Student: The target is a HEPN domain-containing protein from unclassified Roseateles.

Target sequence: MPVTDKQLKRSAEGLAGEARDEAGRRSAISRVYYAAYHRCLRWERSLPAMSPARTRGGVHRQLIARLQTPDVECDSVLAERSRRLGQLLEDQFRRRVDADYHLQASLSASELDDQLSAAREVFEKCAAPNT

Starting minibinder sequence: QNEESEEERREREYMEMMEILMILDYLLDIARELEEENGGGGSSELKEIIETLQKLSAFYFKAFEAEFN

The two are predicted to dock like this:
Amino acid sequence: MPVTDKQLKRSAEGLAGEARDEAGRRSAISRVYYAAYHRCLRWERSLPAMSPARTRGGVHRQLIARLQTPDVECDSVLAERSRRLGQLLEDQFRRRVDADYHLQASLSASELDDQLSAAREVFEKCAAPNT
Amino acid sequence: QNEESEEERREREYMEMMEILMILDYLLDIARELEEENGGGGSSELKEIIETLQKLSAFYFKAFEAEFN
């Protein structure tokens, strides 16, 4: 039985609500990213065609690149939404990298709030009608 | 003493697979930044490392899709 993006979102929101220190905030930032990433993967499958974009990155960077360079079959509404989703996911990916791998840097108090705000917009835009 | 439910086990395995994919993305970011610092050409060894990491990322993503979709 697959893990759903709704389950990931709920888990991430719970972790964010329980965060009491920087370690908790870093964990929440990471979990929020996964929820947004999975939601974007599902949304991409609803598009009329997959973006032809390729990058020399891993699968996270490749999804971001595809979203930022929508296929010509996407109308202007879908194309603009795709580019916005790609930017939101890229910002969240950067915060995830900082939270997991840059332990010497201090995260600002707003990083978790910004991550949550970006993820909320991802879910809102993915749920909006494609017309 | 609670044992892990089937749902909890699948979520943990999903998160573990996602961590592998994230590590590969992070290593690829580092390798590409290193290549850029060398004037965009880099060494042939660095190019091979980037290609290998990309293939691993694609391989694990394909396994992820087969297991968790």

Every structure and outcome here is predicted, and nothing comes from a binding measurement.

Imagine the binder with only R32F. Its Arg32 lies against target Arg56 and Gly57, near the like charge of Arg61. How would affinity compare?

Tutor: Predicted affinity is comparable, so the start remains our reference, the best design so far. Phe32 still touches target Arg56 and Gly57. Any relief from repulsion may be offset by binder Gln54 losing its hold on that loop.

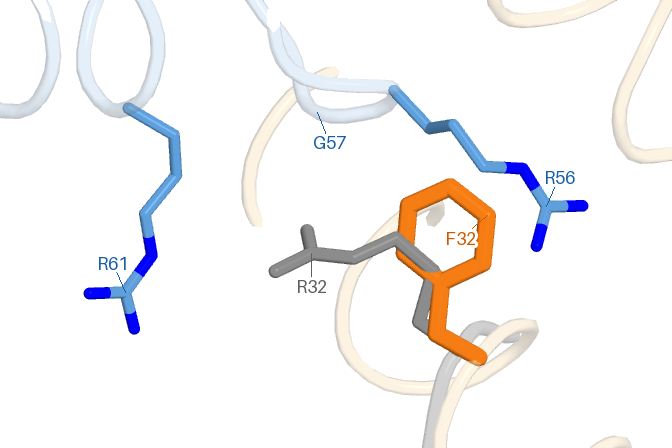
R32F beside target Arg56, Gly57 and Arg61, with the old side chain gray, the new one orange and target residues blue. These views use one predicted model apiece and draw its polar contacts as dashes; the text follows the consensus of the predictions, so the two can differ.

Student: Where does E19D/M22I/L28N stand? Binder Glu19 grazes target Tyr34, Met22 rests among target His60, Phe93, Arg96, Val97 and Tyr101, and Leu28 meets target Gly57.

Tutor: Far behind the reference in predicted binding, with no reliable pose. Branched isoleucine may fit the methionine's pocket poorly, but the changes cannot be separated.

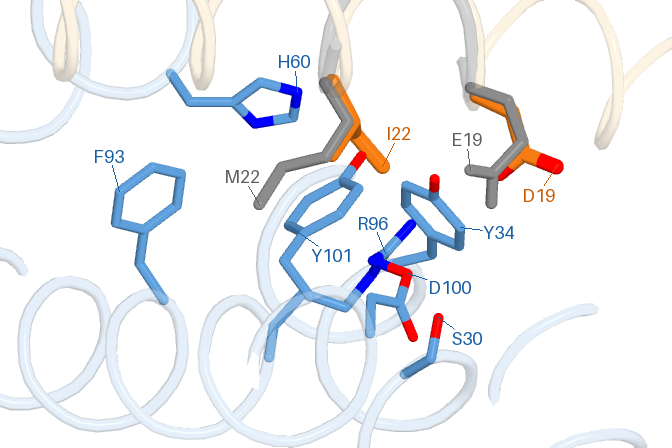
M22I and E19D overlaid on the earlier pose, with target Tyr34, His60, Phe93 and Arg96.

Student: How would you classify Y14F/E19A/M22A? Besides shortening Glu19 and Met22, it alters binder Tyr14, which touches target Leu8 and hydrogen-bonds to His38.

Tutor: As affinity-reducing in the prediction, and the binder's placement is uncertain. Alanine would leave the pocket around binder position 22 mostly empty, which may contribute.

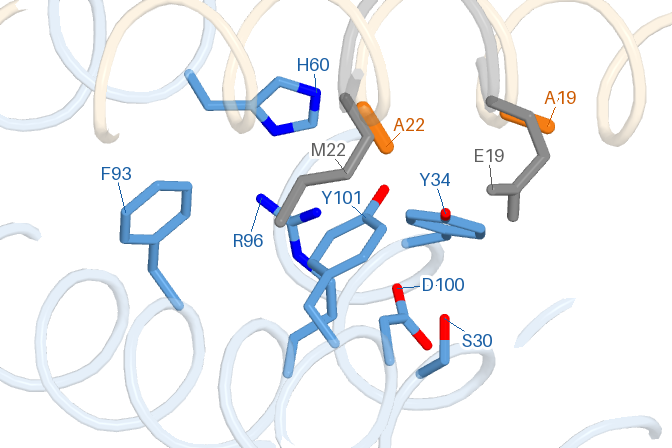
M22A and E19A near target Tyr34, His60, Phe93 and Arg96.

Student: Suppose Y14F comes alone, removing just the hydroxyl beside target His38. What happens to affinity?

Tutor: It is predicted to rise, and this design becomes the reference. Phe14 packs against target Leu8 and His38, which may suit a plain ring better than a hydroxyl that must shed water. Elsewhere, binder Glu7 and Glu11 gain contacts with target Gln7 and Ser11, while binder Gln54 and Ser57 lose hydrogen bonds to the target backbone.

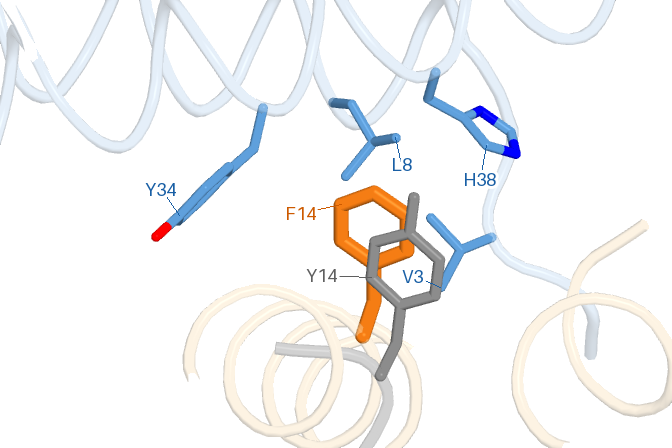
Y14F among target Val3, Leu8, Tyr34 and His38.

Student: Where does E11K/R32Q/F61L fall? Binder Glu11 bonds to target Ser11 and Arg31, Arg32 touches target Arg56 and Gly57, and Phe61 covers target Leu41 and Val59.

Tutor: Its computed binding is far behind, and no convincing complex emerges. Lysine may repel target Arg31, and the smaller leucine may weaken the second helix's packing.

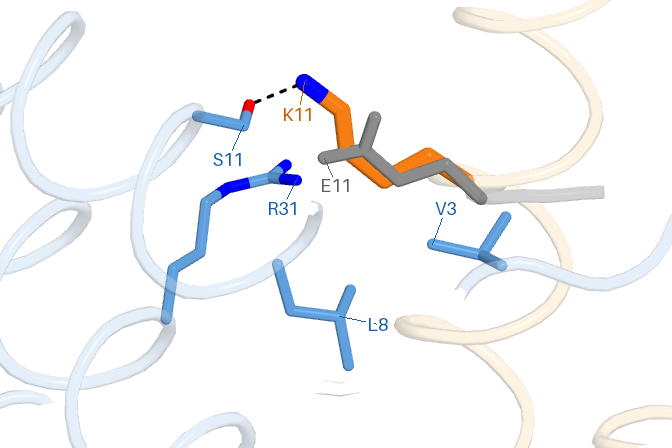
E11K near target Leu8, Ser11 and Arg31.

Student: Classify E19K/I50Y. In this reference, binder Glu19 hydrogen-bonds to target Tyr34 and pairs with Arg96, close to Asp100. Binder Ile50 only brushes target Arg56.

Tutor: Strongly affinity-reducing, by prediction, without a dependable pose. Lysine facing target Arg96 could turn attraction into repulsion, though the bulky tyrosine could also interfere.

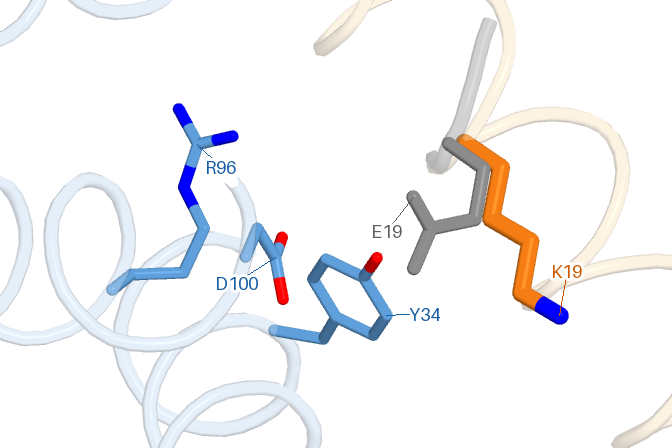
E19K beside target Tyr34, Arg96 and Asp100.

Student: Picture M22F/N69M. Binder Met22 now touches target Tyr34, His60, Phe93 and Arg96, while the terminal Asn69 hardly reaches target His38, Arg42 and Arg45. How does affinity compare?

Tutor: Modelled affinity is higher, and both changes enter the reference. Phe22 keeps those neighbours and adds target Tyr33, Val97 and Tyr101, while Met69 lies along target Leu41, Arg42 and Arg45. Binder Glu65 and Phe68 also gain contacts with target Arg45 and His38. Fuller packing at either site could explain the gain.

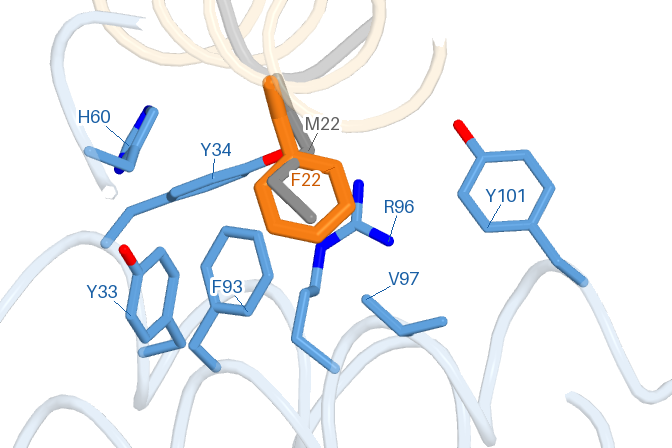
M22F among target Tyr33, Tyr34, His60, Phe93, Arg96, Val97 and Tyr101.

Student: Where would F14V/E19G/D29R stand? Binder Phe14 touches target Leu8 and His38, Glu19 engages target Tyr34 and Arg96, and Asp29 forms a salt bridge with target Arg61.

Tutor: Far behind in expected binding, with its position unresolved. Each change is suspect, since valine removes a ring, glycine tends to loosen helices, and arginine brings like charges together.

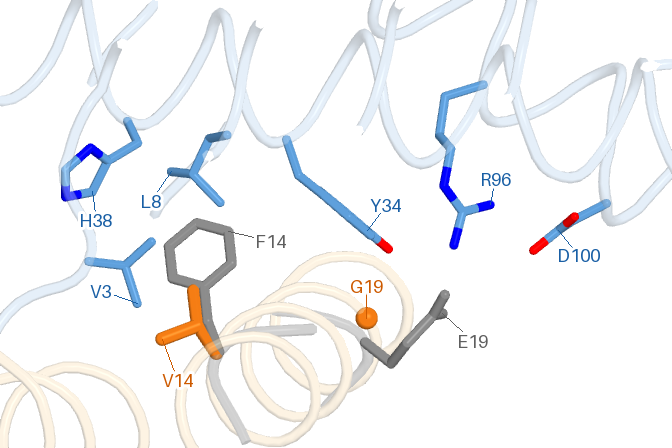
F14V and E19G overlaid on the earlier pose, with target Leu8, Tyr34, His38 and Arg96.

Student: Is E11D/F22Y/E67D enhancing, reducing or neutral? Binder Glu11 bonds to target Ser11 and Arg31, Phe22 fills the aromatic pocket, and Glu67 has no lasting contact.

Tutor: It is predicted to reduce affinity sharply. Asp11 keeps target Arg31 but loses Ser11. Tyr22 hydrogen-bonds to target Asp100 but loses Tyr33, His60 and Tyr101, and Asp67 skims target Met1. The hydroxyl may pull the ring from its best seat, although this design doesn't isolate it.

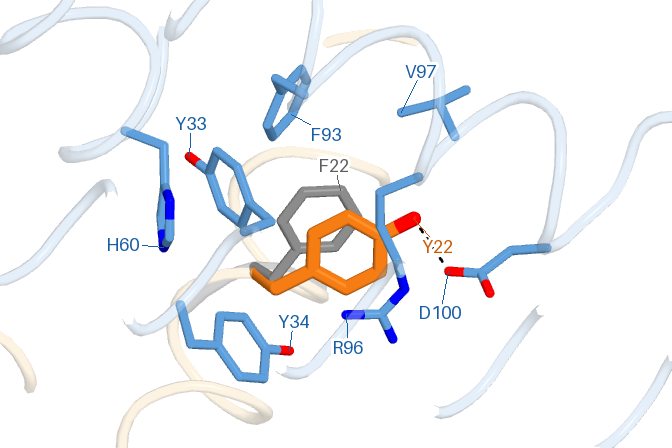
F22Y with target Tyr33, His60, Phe93 and Asp100.

Student: Imagine R10E/F14V. Binder Arg10 touches target Met1 and bonds to its backbone, and Phe14 sits against target Leu8 and His38. How would affinity respond?

Tutor: Computed affinity is much lower, and the pose is unreliable. Both designs containing F14V fare badly, suggesting that valine is too short here, but neither tests it alone.

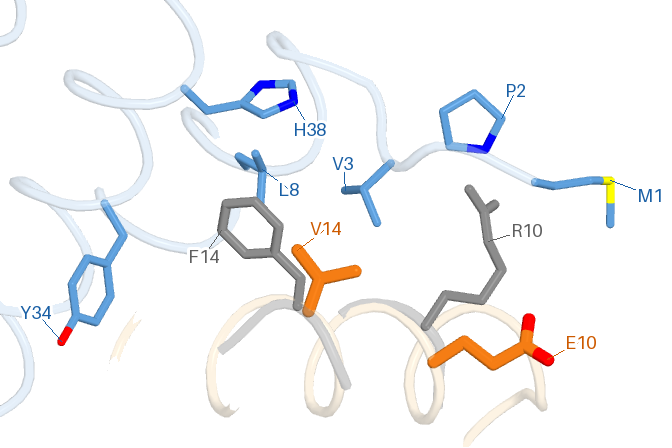
F14V and R10E overlaid on the earlier pose, with target Met1, Leu8 and His38.

Student: Where does D25E/L28I land? Binder Asp25 hydrogen-bonds to the backbone of target Val59, His60 and Arg61, and Leu28 touches target Gly57.

Tutor: Level with the reference in predicted binding, so it isn't kept. Glu25 preserves those bonds and adds one to target Gly58, while Ile28 still meets target Gly57. Either acid seems able to cap the start of this target helix, where backbone amides welcome negative charge.

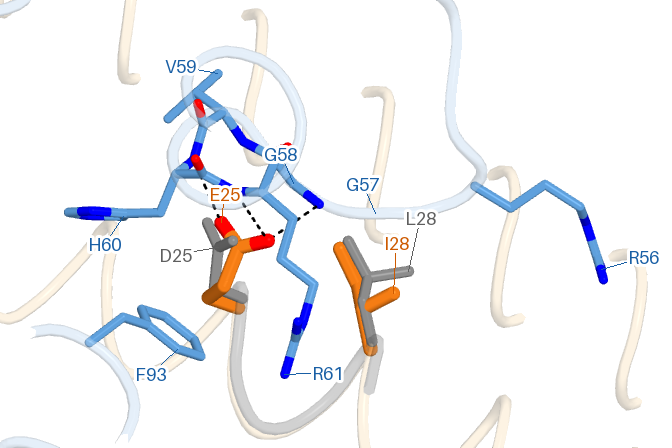
D25E and L28I along target Gly57, Gly58, Val59, His60 and Arg61.

Student: Classify E11I, which replaces the glutamate bonded to target Ser11 and Arg31.

Tutor: Neutral for predicted affinity, and the reference stays. Ile11 packs against target Gln7, Leu8 and Ser11, so nonpolar contact may make up for the lost polar bonds.

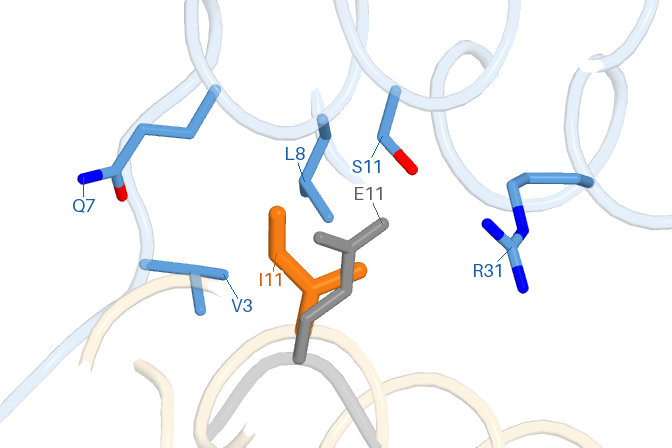
E11I beside target Gln7, Leu8, Ser11 and Arg31.

Student: Suppose the only change is F22Q, at the ring surrounded by target Tyr33, Tyr34, His60 and Phe93. How does affinity compare?

Tutor: It is predicted to be far lower, with no trustworthy placement. This isolates binder position 22, where a polar amide probably cannot replace a ring in a largely hydrophobic pocket.

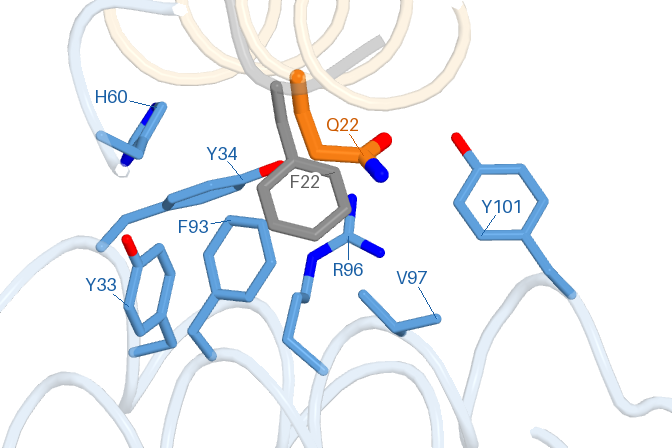
F22Q overlaid on the earlier pose, with target Tyr33, Tyr34, His60 and Phe93.

Student: Where does D29R stand by itself? Binder Asp29 pairs with target Arg61.

Tutor: Far behind in modelled binding, and no clear pose forms. The likely cause is that a salt bridge gives way to repulsion between arginines.

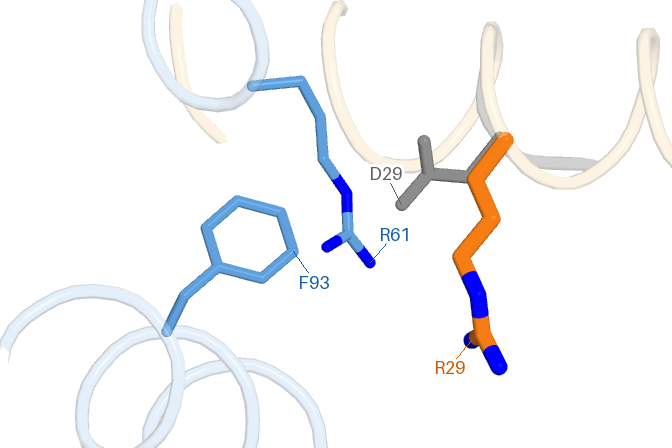
D29R overlaid on the earlier pose, with target Arg61 and Phe93.

Student: Which class fits E19D/D25N/E35A? Binder Glu19 engages target Tyr34 and Arg96, Asp25 holds the target backbone around His60, and Glu35 pairs with target Arg56.

Tutor: Strongly affinity-reducing, as computed, with the geometry left uncertain. Removing negative charge at binder positions 25 and 35 may weaken both the helix cap and the attraction to nearby arginines, but the individual effects are unknown.

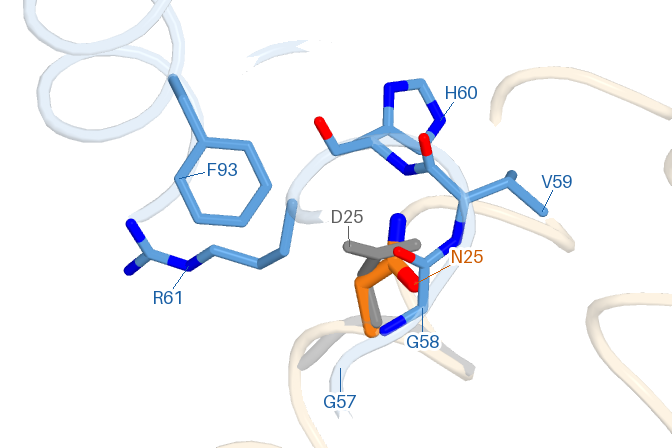
D25N overlaid on the earlier pose, with target Val59, His60 and Arg61.

Student: Imagine E11I/M15F/R32F. Binder Glu11 bonds to target Ser11 and Arg31, Met15 lies on target Arg31 and Tyr34, and Arg32 meets target Arg56 and Gly57. What would affinity do?

Tutor: Predicted affinity is higher, making this the reference. Phe15 keeps target Arg31 and Tyr34 and also reaches Leu8. Ile11 makes only glancing contacts, and Phe32 rests on target Arg56. E11I and R32F were each neutral earlier, so the ring at 15 is a plausible contributor, but the combination may matter.

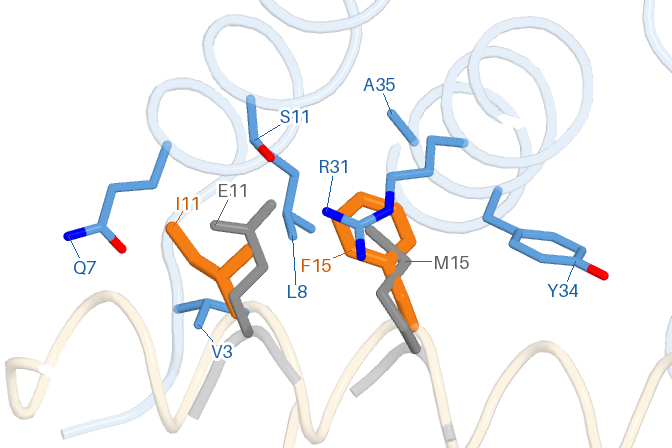
M15F and E11I near target Leu8, Ser11, Arg31 and Tyr34.

Student: How does Q54Y/S57D/F64Y place? On the binder's second helix, Gln54 bonds to the backbone of target Arg56, Ser57 grazes target Gly58 and Val59, and Phe64 brushes target His38 and Leu41.

Tutor: Level in expected binding, so the reference holds. Tyr54 and Asp57 bond to the target backbone at Gly57 and Val59, and Tyr64 bonds to target His38. Binder Glu36 replaces Glu35 as the partner of target Arg56. Losses elsewhere, including binder Phe68's bond to target His38, may cancel the gains.

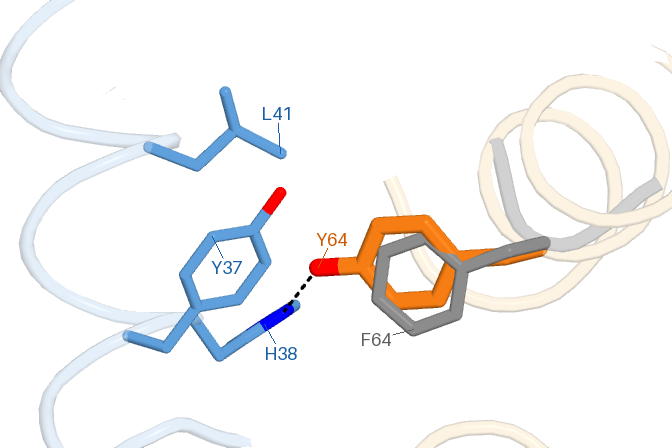
F64Y beside target Tyr37, His38 and Leu41.

Student: Classify R10Q/E19D. Binder Arg10 touches and bonds to target Met1, and Glu19 engages target Tyr34 and Arg96 near Asp100.

Tutor: Neutral for computed affinity, and it isn't carried forward. Gln10 keeps the bond to target Met1, and Asp19 retains target Tyr34 and Arg96, so the shorter acid appears sufficient. That suggests the earlier designs containing E19D suffer from their other changes, though the backgrounds differ.

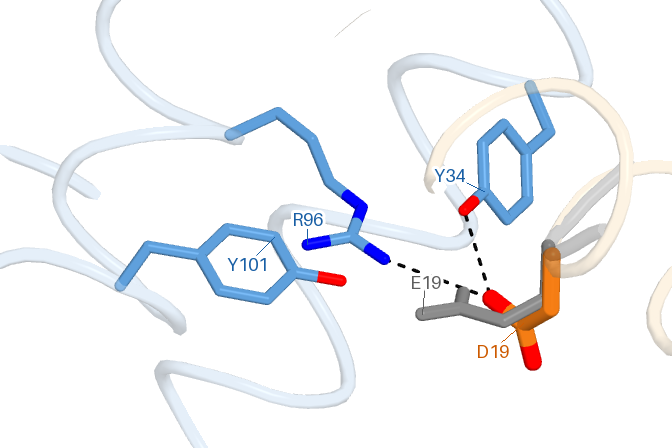
E19D near target Tyr34, Arg96 and Tyr101.

Student: With R10Q alone, at the arginine lying against target Met1, how would affinity compare?

Tutor: It is predicted to be roughly unchanged, and the reference stays. Gln10 loses the packing but still bonds to the backbone of target Met1, so a neutral hydrogen-bond donor seems enough.

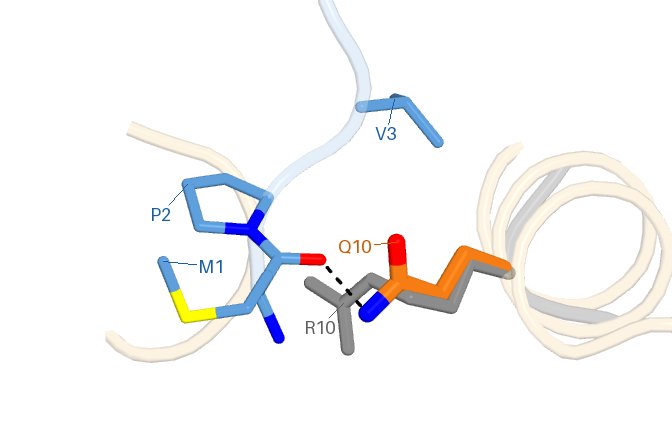
R10Q beside target Met1, Pro2 and Val3.

Student: Which design is best overall?

Tutor: The one carrying E11I/Y14F/M15F/M22F/R32F/N69M. It is predicted to bind far better than the start, with a confidently modelled interface.

Final sequence: QNEESEEERRIREFFEMMEILFILDYLLDIAFELEEENGGGGSSELKEIIETLQKLSAFYFKAFEAEFM

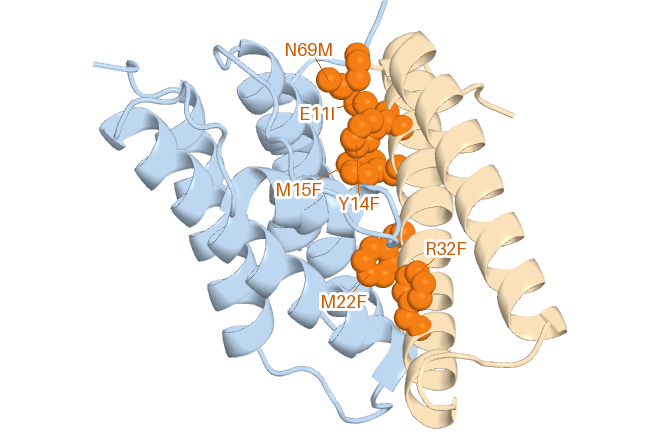
The final complex, with the target pale blue, the binder pale orange and side chains that differ from the start as orange spheres.

Student: What does this target want from a binder?

Tutor: The predictions favor a hydrophobic face on the binder's first helix. Phe22 fills the pocket formed by target Tyr33, Tyr34, His60, Phe93, Arg96, Val97 and Tyr101, while Phe14 and Phe15 cover target Leu8 and Tyr34. Beyond that helix, binder Phe61 and Met69 extend the packing around target Leu41.

They also favor acids along this face, with binder position 19 facing target Arg96, position 25 capping the target backbone from Val59 to Arg61, and position 29 pairing with target Arg61. Either acid appears acceptable at 19 and 25. Binder positions 10, 11 and 32 tolerate glutamine, isoleucine and phenylalanine respectively, and new hydrogen bonds from the second helix bring no clear gain.

The clearest things to avoid are glutamine at 22 and arginine at 29, and position 14 does better without its hydroxyl. Less certainly, because they come with other changes, the predictions disfavor small, branched or hydroxyl-bearing residues at 22, valine at 14, lysine at 11 or 19, and removing the acids at 25 and 35.